Researcher: This antibody Fv covers a largely helical surface of a Petrotogaceae anti-sigma factor antagonist, where hydrophobic side chains lie beside charged ones.

Target: MEIVLNEVEGKKIIKISGEIDMSNIKEVKEKILDLKLSEMILDFKDVSYLDSSGIGMLISLHKTAQLKSGSLEIINIEEKIRKLFEMVGLDKILNIK

Starting antibody: VH: EVQLQQSGAEIVRSGASVKLSCAASGFTLTEANIHWVKQRPEQGLEWIGWIRQQFDLLAYAPKFQGKATMTADTSSNTAYLQLSRLTSEDTAVYFCNGRIPPSPNRIEFYWGQGTTLTVSS VL: DVLMTQTPLSLPVSLGDQASISCRSSQSLISSVGNNMLEWYLQKPGQSPKLLIYKASNRYSGVPDRFSGSGSGTDFTLKISRVEAEDLGVYYCFQTRSKYPTFGGGTKLEIK

The two are predicted to dock like this:
């Protein structure tokens, strides 16, 4: 699991690579929050696995962003993860592109 | 063996509040999407909202914001619908519906039997 | 808000007839992964709704193959190839595409 902060056209994008699960979820969440971005854009292009703990993290980040008048967006989600989001109803709650 | 068992019929005075229950067996309720649906006498179905307690997620239809409060309790494996400031418009059957969150390729749907609420003046 | 319009409101049939029920949404029900987020339910008197079809065309477990769903986007159809007495009741479509899922108004299938 790897987290890299990139900048594309003046936007800061948080790229996450690998698997997100119970073994690493605390580290992943802390690294994202430590970037202190009010507008968080998570690039999921190279996320190969996401379990219920990862879903919980995304919801927690979304709620944190809303409380601070910021935003959370998730981009480049692979087909299988999009289907998981749709099944749980996250596509109706989170900003997914 | 999967079952959603709802609480019994209620008669409640106008202006009061009521808390309806939906108890699950055969699955962990707080790890499912639980929907609530209202049906007034001889009328259609209305969606109230959904709750996923595992993620502290919920949404209410605009009509029911401020009227309905959904909660769930892990220890009793039970979802609750609280209705406040009852009026005759709240006289209805209330259903719970569980959408169990399986693998990406599996969808399971279960309905409770419904609870009849009568609001008396 | 997504408005769901069912037609007809009442559908009288003889046993053995084909029945066709229409559901139209005010917005497309196609999700980002290409699924039509539409369900069909049957509610018999005094009972809870029972799922027949999910994602517009998939029969739920235990549903007889005389039930079929079709359509995409905004226009959907439920067909019953040969109506049996146990099929009588009120049919509802239900969309889950939007932030606020909504039911259609219902179609009562009844014997003439």
């Amino acid at each position: 699991m790897e987290i890299v902060l990139n900048e594309v056209e003046g936007k800061k994008i948080i790229k996450i690579s690998g698997e997100i699960d119970m073994s690493n979820i605390k580290e992943v969440k802390e690294k994202i929050l430590d970037l202190k971005l009010s507008e968080m854009i998570l690039d999921f292009k190279d996320v190969s696995y996401l379990d219920s703990s990862g879903i919980g993290m995304l919801i927690s980040l979304h709620k944190t962003a809303q409380l601070k008048s910021g935003s959370l967006e998730i981009i480049n989600i692979e087909e299988k993860i999009r289907k998981l989001f749709e099944m749980v109803g996250l596509d109706k709650i989170l900003n997914i592109k | 063996e999967v079952q959603l068992q709802q609480s019994g019929a209620e008669i409640v005075r106008s202006g009061a509040s009521v808390k309806l229950s939906c108890a699950a067996s055969g699955f962990t309720l707080t790890e499912a999407n639980i929907h609530w649906v209202k049906q007034r006498p001889e009328q259609g179905l209305e969606w109230i909202g959904w709750i996923r307690q595992q993620f502290d997620l919920l949404a209410y239809a605009p009509k029911f914001q401020g009227k309905a409060t959904m909660t769930a309790d892990t220890s009793s494996n039970t979802a609750y619908l609280q209705l406040s400031r009852l009026t005759s418009e709240d006289t209805a059957v209330y259903f719970c519906n569980g959408r169990i969150p399986p693998s990406p390729n599996r969808i399971e749907f279960y309905w409770g039997q419904g609870t009849t609420l009568t609001v008396s003046s | 808000d997504v408005l769901m319009t069912q037609t007809p409101l009442s559908l009288p049939v003889s046993l053995g007839d084909q029945a066709s029920i229409s559901c139209r949404s005010s917005q497309s029900l196609i999700s980002s992964v290409g699924n039509n987020m539409l369900e069909w339910y049957l509610q018999k008197p005094g009972q809870s709704p029972k799922l027949l079809i999910y994602k517009a065309s998939n029969r739920y477990s235990g549903v007889p193959d005389r039930f079929s769903g079709s359509g995409s986007g905004t226009d959907f159809t439920l067909k019953i190839s040969r109506v049996e007495a146990e099929d009588l009741g009120v049919y509802y479509c239900f969309q889950t595409r939007s932030k606020y899922p909504t039911f259609g108004g219902g179609t009562k299938l009844e014997i003439k």

Modeller: Both the structures and the changes in binding are computed, not measured. Numbering runs sequentially along each chain.

Researcher: The first step is light-chain T96D in CDR-L3. The threonine makes a backbone hydrogen bond with target K92.

Modeller: It is predicted to bind more tightly and becomes the working design. Aspartate keeps that bond and adds a salt bridge to K92, the likely gain.

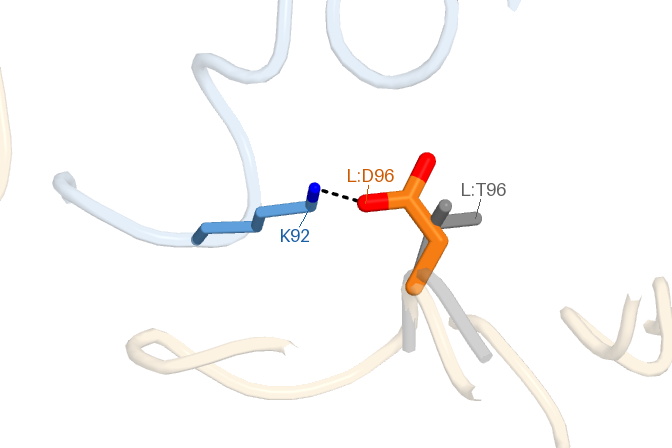
Light-chain T96D beside target K92, with the old side chain gray, the new orange and target residues blue. Dashes in these pictures mark polar contacts in a single prediction; the discussion ignores those that don't recur across predictions.

Researcher: What about heavy-chain T28A and D56E? T28 has no stable contact; D56 has a backbone hydrogen bond and salt bridge with target K63.

Modeller: The pair scores about level with the working design and is not kept. Alanine remains unengaged, and glutamate retains only the backbone bond, suggesting the bridge matters little.

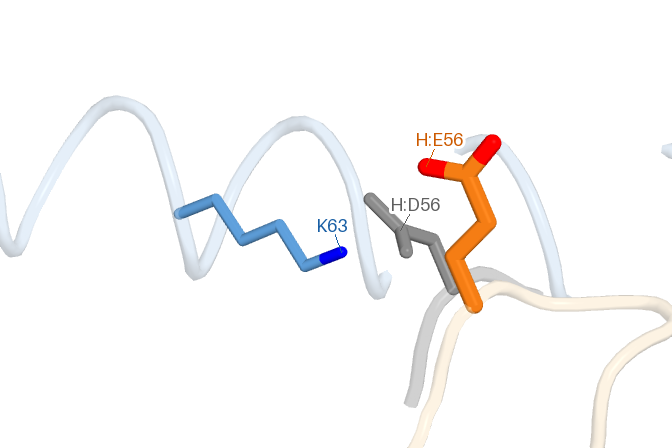
Heavy-chain D56E beside target K63.

Researcher: And heavy-chain L57S with light-chain S31E? The leucine rests against target I59 and I93; the serine hydrogen-bonds to target E86.

Modeller: Predicted binding is far weaker. No reliable arrangement emerges, but lost hydrophobic packing and an acid facing E86 could both contribute.

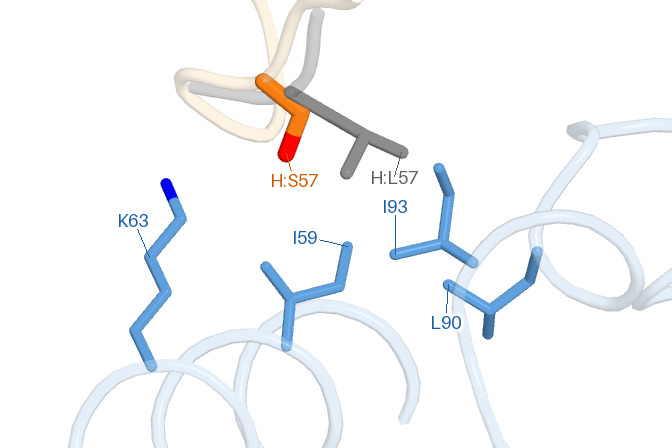
Heavy-chain L57S, overlaid on the earlier pose, near target I59 and I93.

Researcher: Next come heavy-chain R52N and light-chain S32I, where the old residues graze target V88 and R82, respectively.

Modeller: This scores above the working design, and both replacements stay. Asparagine still grazes V88. Isoleucine, in CDR-L1, gains a backbone hydrogen bond with R82 and nestles against target R82, D91 and I96. That added packing probably helps, though neither replacement is isolated.

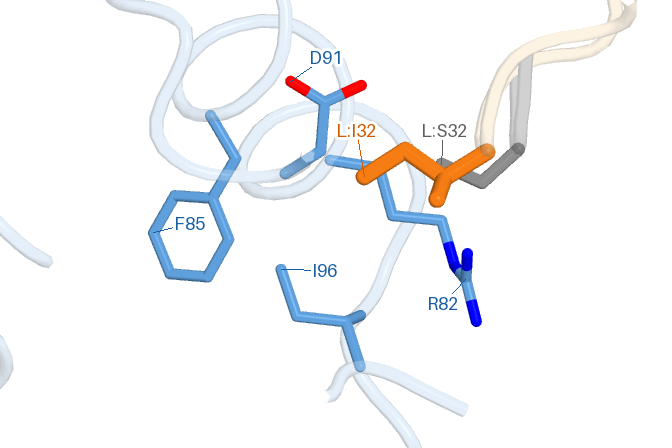
Light-chain S32I among target R82, F85, D91 and I96.

Researcher: How do heavy-chain P101W and light-chain S98T fare? The proline lies against target M87, and the serine brushes target K92.

Modeller: Predicted binding hardly changes, so neither stays. The larger residues find no new partners, which may be why, and heavy-chain D56 loses its salt bridge.

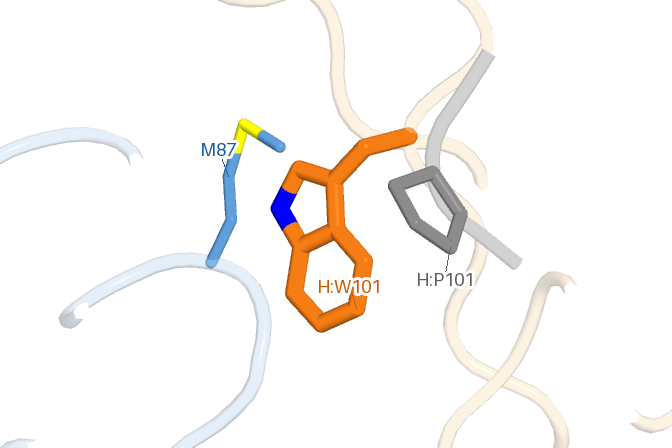
Heavy-chain P101W beside target M87.

Researcher: Take heavy-chain L57M with light-chain I32H, S98Q and K99Q. On the target, the leucine meets I59, the isoleucine R82, D91 and I96, and the other two skim the K92 area.

Modeller: They score far below the working design. Methionine keeps I59 and the glutamines stay peripheral. Histidine contacts I96 and hydrogen-bonds to its backbone but loses R82 and D91, a plausible cost.

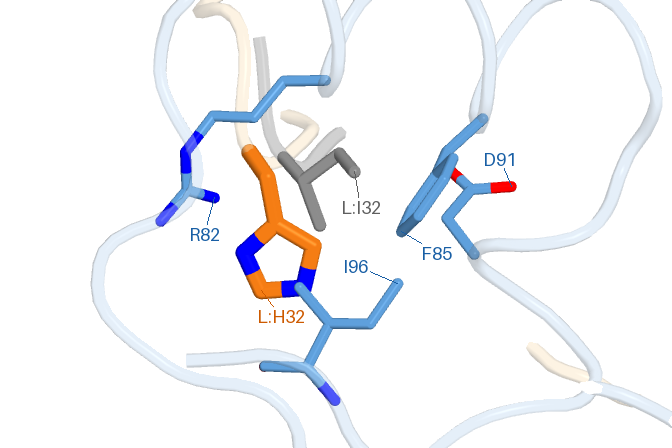
Light-chain I32H among target R82, F85, D91 and I96.

Researcher: What of heavy-chain D56G alone, at the aspartate bonded to target K63?

Modeller: It is expected to make little difference and is not adopted. Glycine gives up both bonds and only brushes K63, so those bonds seem dispensable.

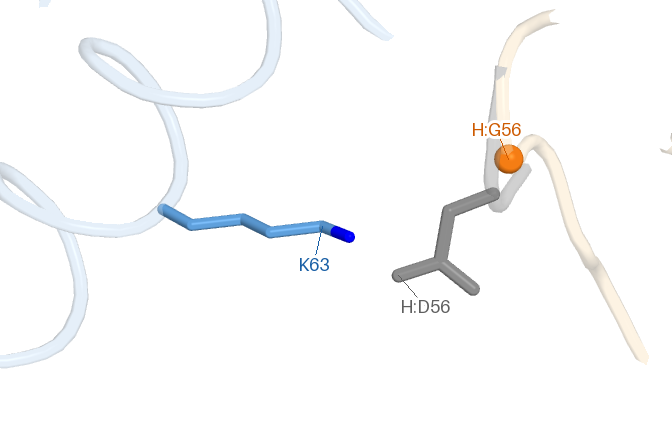
Heavy-chain D56G beside target K63.

Researcher: Light-chain V33 sits against target R82 and K83. What does V33T do?

Modeller: It scores about the same, so valine remains. Threonine keeps those contacts and adds packing and a hydrogen bond with target E86, perhaps only repaying the cost of taking its hydroxyl out of water.

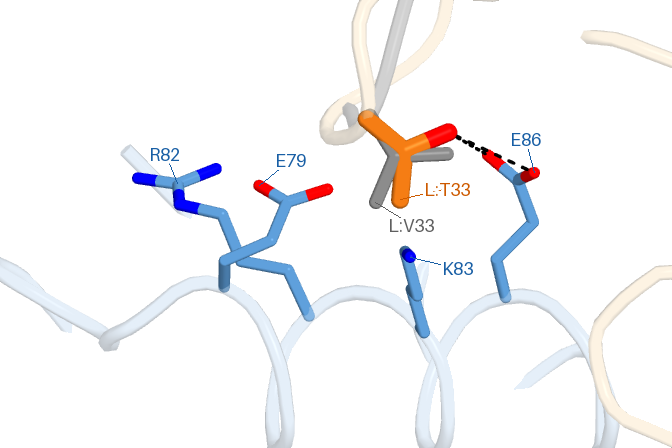
Light-chain V33T near target R82, K83 and E86.

Researcher: And light-chain V33Y, at that same valine?

Modeller: It is predicted to bind more weakly. Tyrosine additionally reaches target E79 and E86, and light-chain I32 gains target F85, but heavy-chain P101 loses target M87. The bulky ring may shift the antibody's seating.

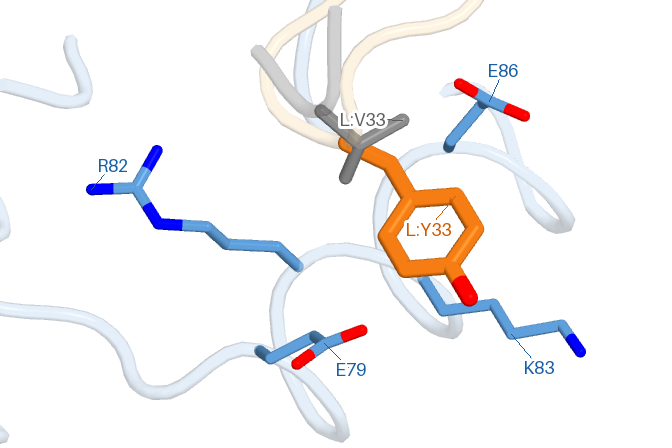
Light-chain V33Y near target E79, R82, K83 and E86.

Researcher: Consider heavy-chain N52V and P101W with light-chain I32D and R97E. In order, the old residues graze target V88, contact M87, cover the R82 patch, and brush D91 and K92.

Modeller: The combination is expected to hurt greatly. The complex is too uncertain to read, but two new acids near target D91 could be repelled.

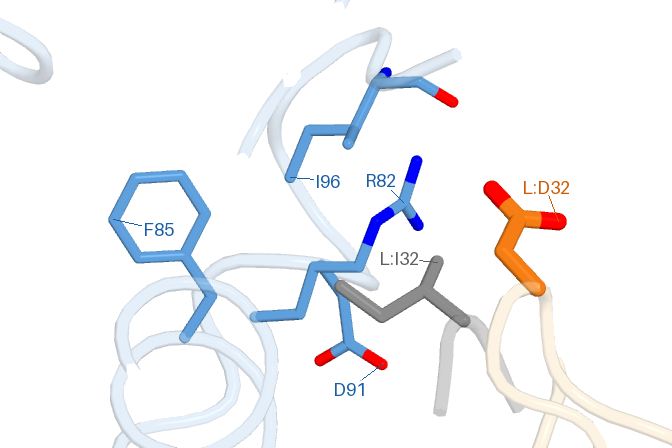
Light-chain I32D, overlaid on the earlier pose, near target R82, D91 and I96.

Researcher: What about heavy-chain N33S and light-chain N35I? These asparagines hydrogen-bond to the target's V88 backbone and E86, respectively.

Modeller: Modelled binding is much weaker, with no dependable placement. Serine may be too short to reach, and isoleucine's side chain cannot hydrogen-bond.

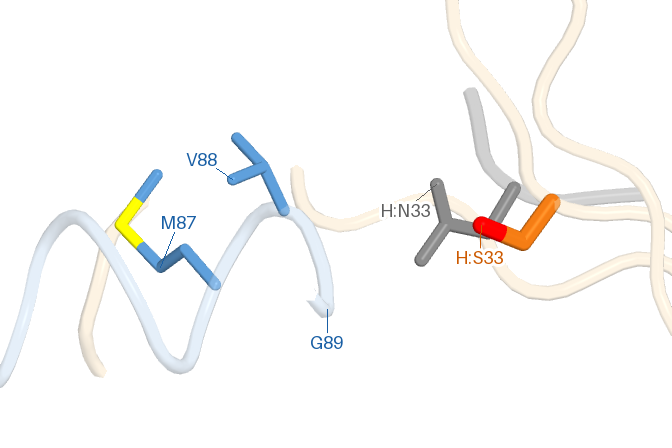
Heavy-chain N33S near target M87, V88 and G89.

Researcher: And light-chain R97E by itself? The arginine only brushes target D91 and K92.

Modeller: It scores below the working design. Glutamate puts negative charge near D91, so repulsion is the likely cause, even at a marginal contact.

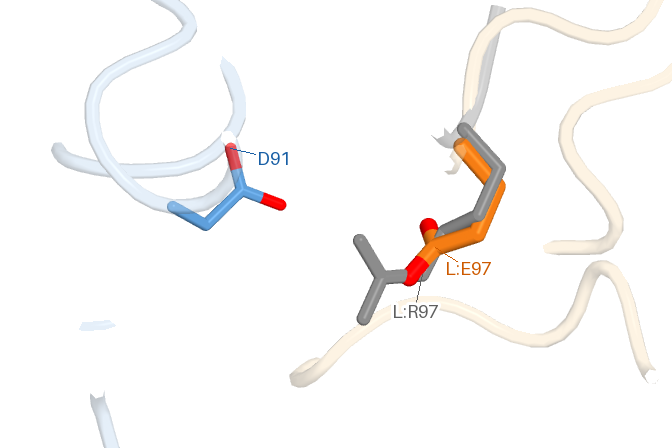
Light-chain R97E beside target D91.

Researcher: This step introduces aromatics: heavy-chain N33W, N52F and L57F, plus light-chain I32Y. The asparagines adjoin target V88, the leucine I59, and the isoleucine the R82 patch.

Modeller: They are predicted to bind far more weakly. There is no trustworthy structure, so crowding by the rings is only a guess.

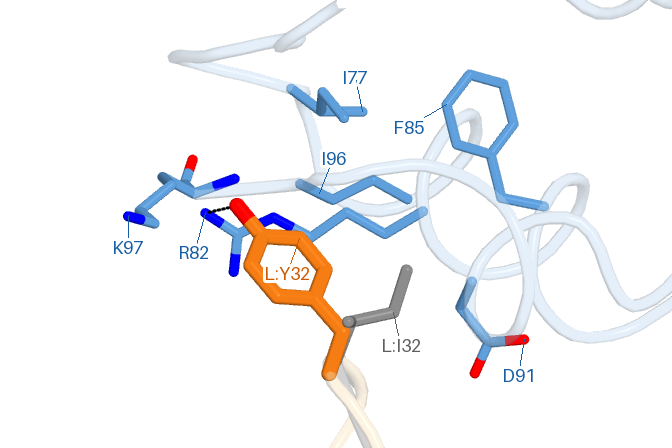
Light-chain I32Y near target R82, F85, D91 and I96.

Researcher: How about light-chain S31N, N35W, R97V and K99G? The first two positions hydrogen-bond to target E86; the others skim the K92 area.

Modeller: These score far below the working design. Both hydrogen bonds vanish, and although tryptophan leans on E86, light-chain M37 no longer does. That glutamate seems to prefer well-placed donors to bulk.

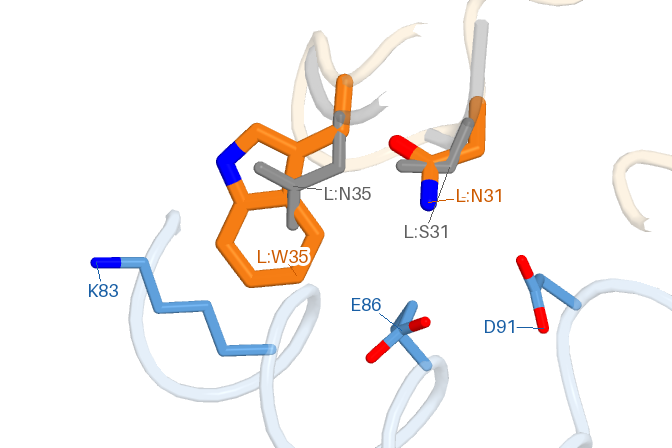
Light-chain N35W and S31N near target K83, E86 and D91.

Researcher: Next are heavy-chain N52S, L57S and N105P with light-chain K55N. Respectively, the originals graze target V88, contact I59, brush K83 and form a salt bridge with E86.

Modeller: Together they are expected to hurt badly. Heavy-chain S57 makes only glancing contacts, the other three disengage, and packing by heavy-chain W50 and F55 shifts. Losing the leucine and the bridge may both matter.

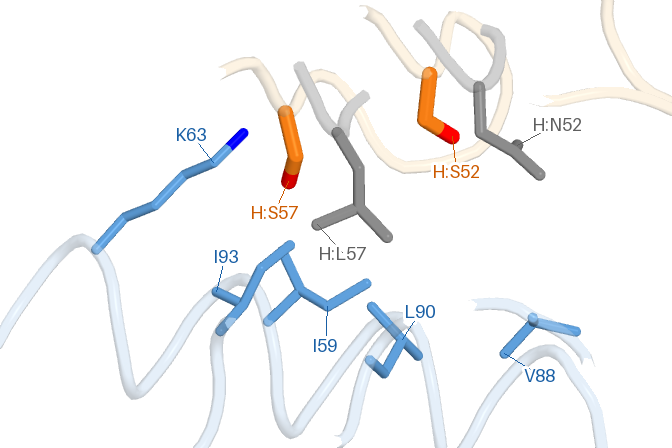
Heavy-chain L57S and N52S near target I59, V88 and I93.

Researcher: And heavy-chain F55Y with light-chain S31K, N35G and D96Q? The phenylalanine sits among target S52, I55, I59 and V88; the serine and asparagine bond to target E86, the aspartate to K92.

Modeller: Predicted binding falls sharply, and no convincing pose forms. Possible causes include a hydroxyl entering a mostly hydrophobic site and the disruption of several polar bonds.

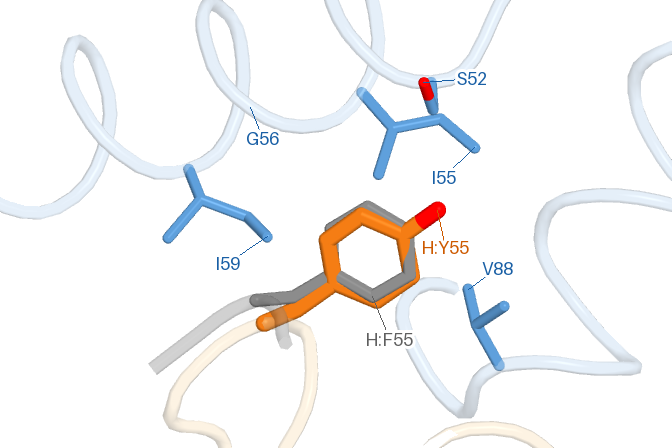
Heavy-chain F55Y among target S52, I55, I59 and V88.

Researcher: What of heavy-chain D56V, P104L and N105D with light-chain V33T? The aspartate bonds to target K63, the proline and asparagine graze M87 and K83, and the valine meets R82 and K83.

Modeller: This is predicted to bind more tightly, and all four stay. In heavy-chain CDR-H3, L104 settles against target K80, K83, L84 and M87, while D105 forms a salt bridge with K83. Heavy-chain V56 merely brushes K63, and light-chain T33 again bonds to E86. Since V33T and earlier replacements of D56 are about neutral, the CDR-H3 pair probably supplies the gain, though it is not isolated.

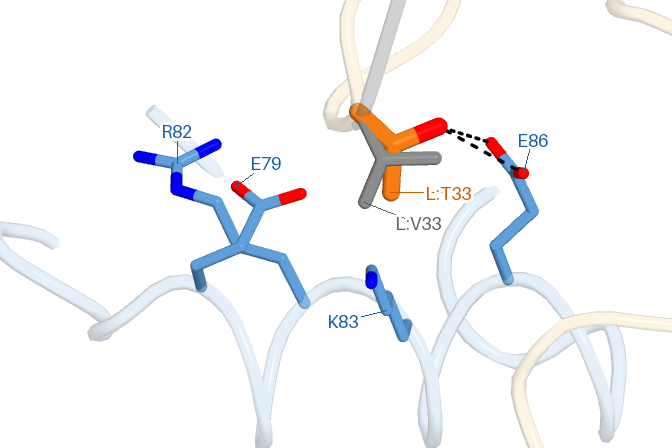
Light-chain V33T near target E79, R82, K83 and E86.

Researcher: Which design comes out best overall?

Modeller: That one, carrying heavy-chain R52N, D56V, P104L and N105D with light-chain S32I, V33T and T96D. It scores far above the start, with moderate confidence in the predicted interface.

Final antibody: VH: EVQLQQSGAEIVRSGASVKLSCAASGFTLTEANIHWVKQRPEQGLEWIGWINQQFVLLAYAPKFQGKATMTADTSSNTAYLQLSRLTSEDTAVYFCNGRIPPSLDRIEFYWGQGTTLTVSS VL: DVLMTQTPLSLPVSLGDQASISCRSSQSLISITGNNMLEWYLQKPGQSPKLLIYKASNRYSGVPDRFSGSGSGTDFTLKISRVEAEDLGVYYCFQDRSKYPTFGGGTKLEIK

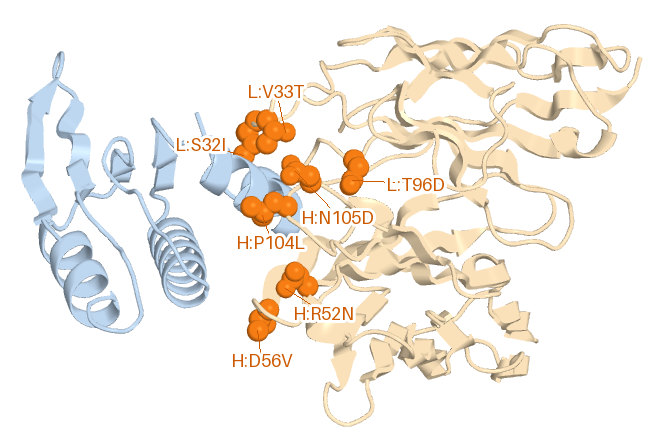
The final complex, with the target pale blue, the binder pale orange and changed side chains as orange spheres.

Researcher: So what does this target want from a binder?

Modeller: The predictions favor hydrophobic side chains at heavy-chain W50, F55 and L57, over the target patch around I59, V88 and I93. They also favor aliphatic packing from heavy-chain L104 near target L84 and M87, and from light-chain I32 near target R82 and I96.

Among polar contacts, they favor acids at light-chain D96 and heavy-chain D105 facing target K92 and K83, small donors at light-chain S31 and N35 for target E86, and heavy-chain N33 for the target's V88 backbone. Pairing with target K63 appears optional.

They disfavor acids near target D91 or E86, a large ring at light-chain position 33, and serine at heavy-chain position 57. Most of these preferences are inferred from grouped replacements, so individual contributions remain uncertain.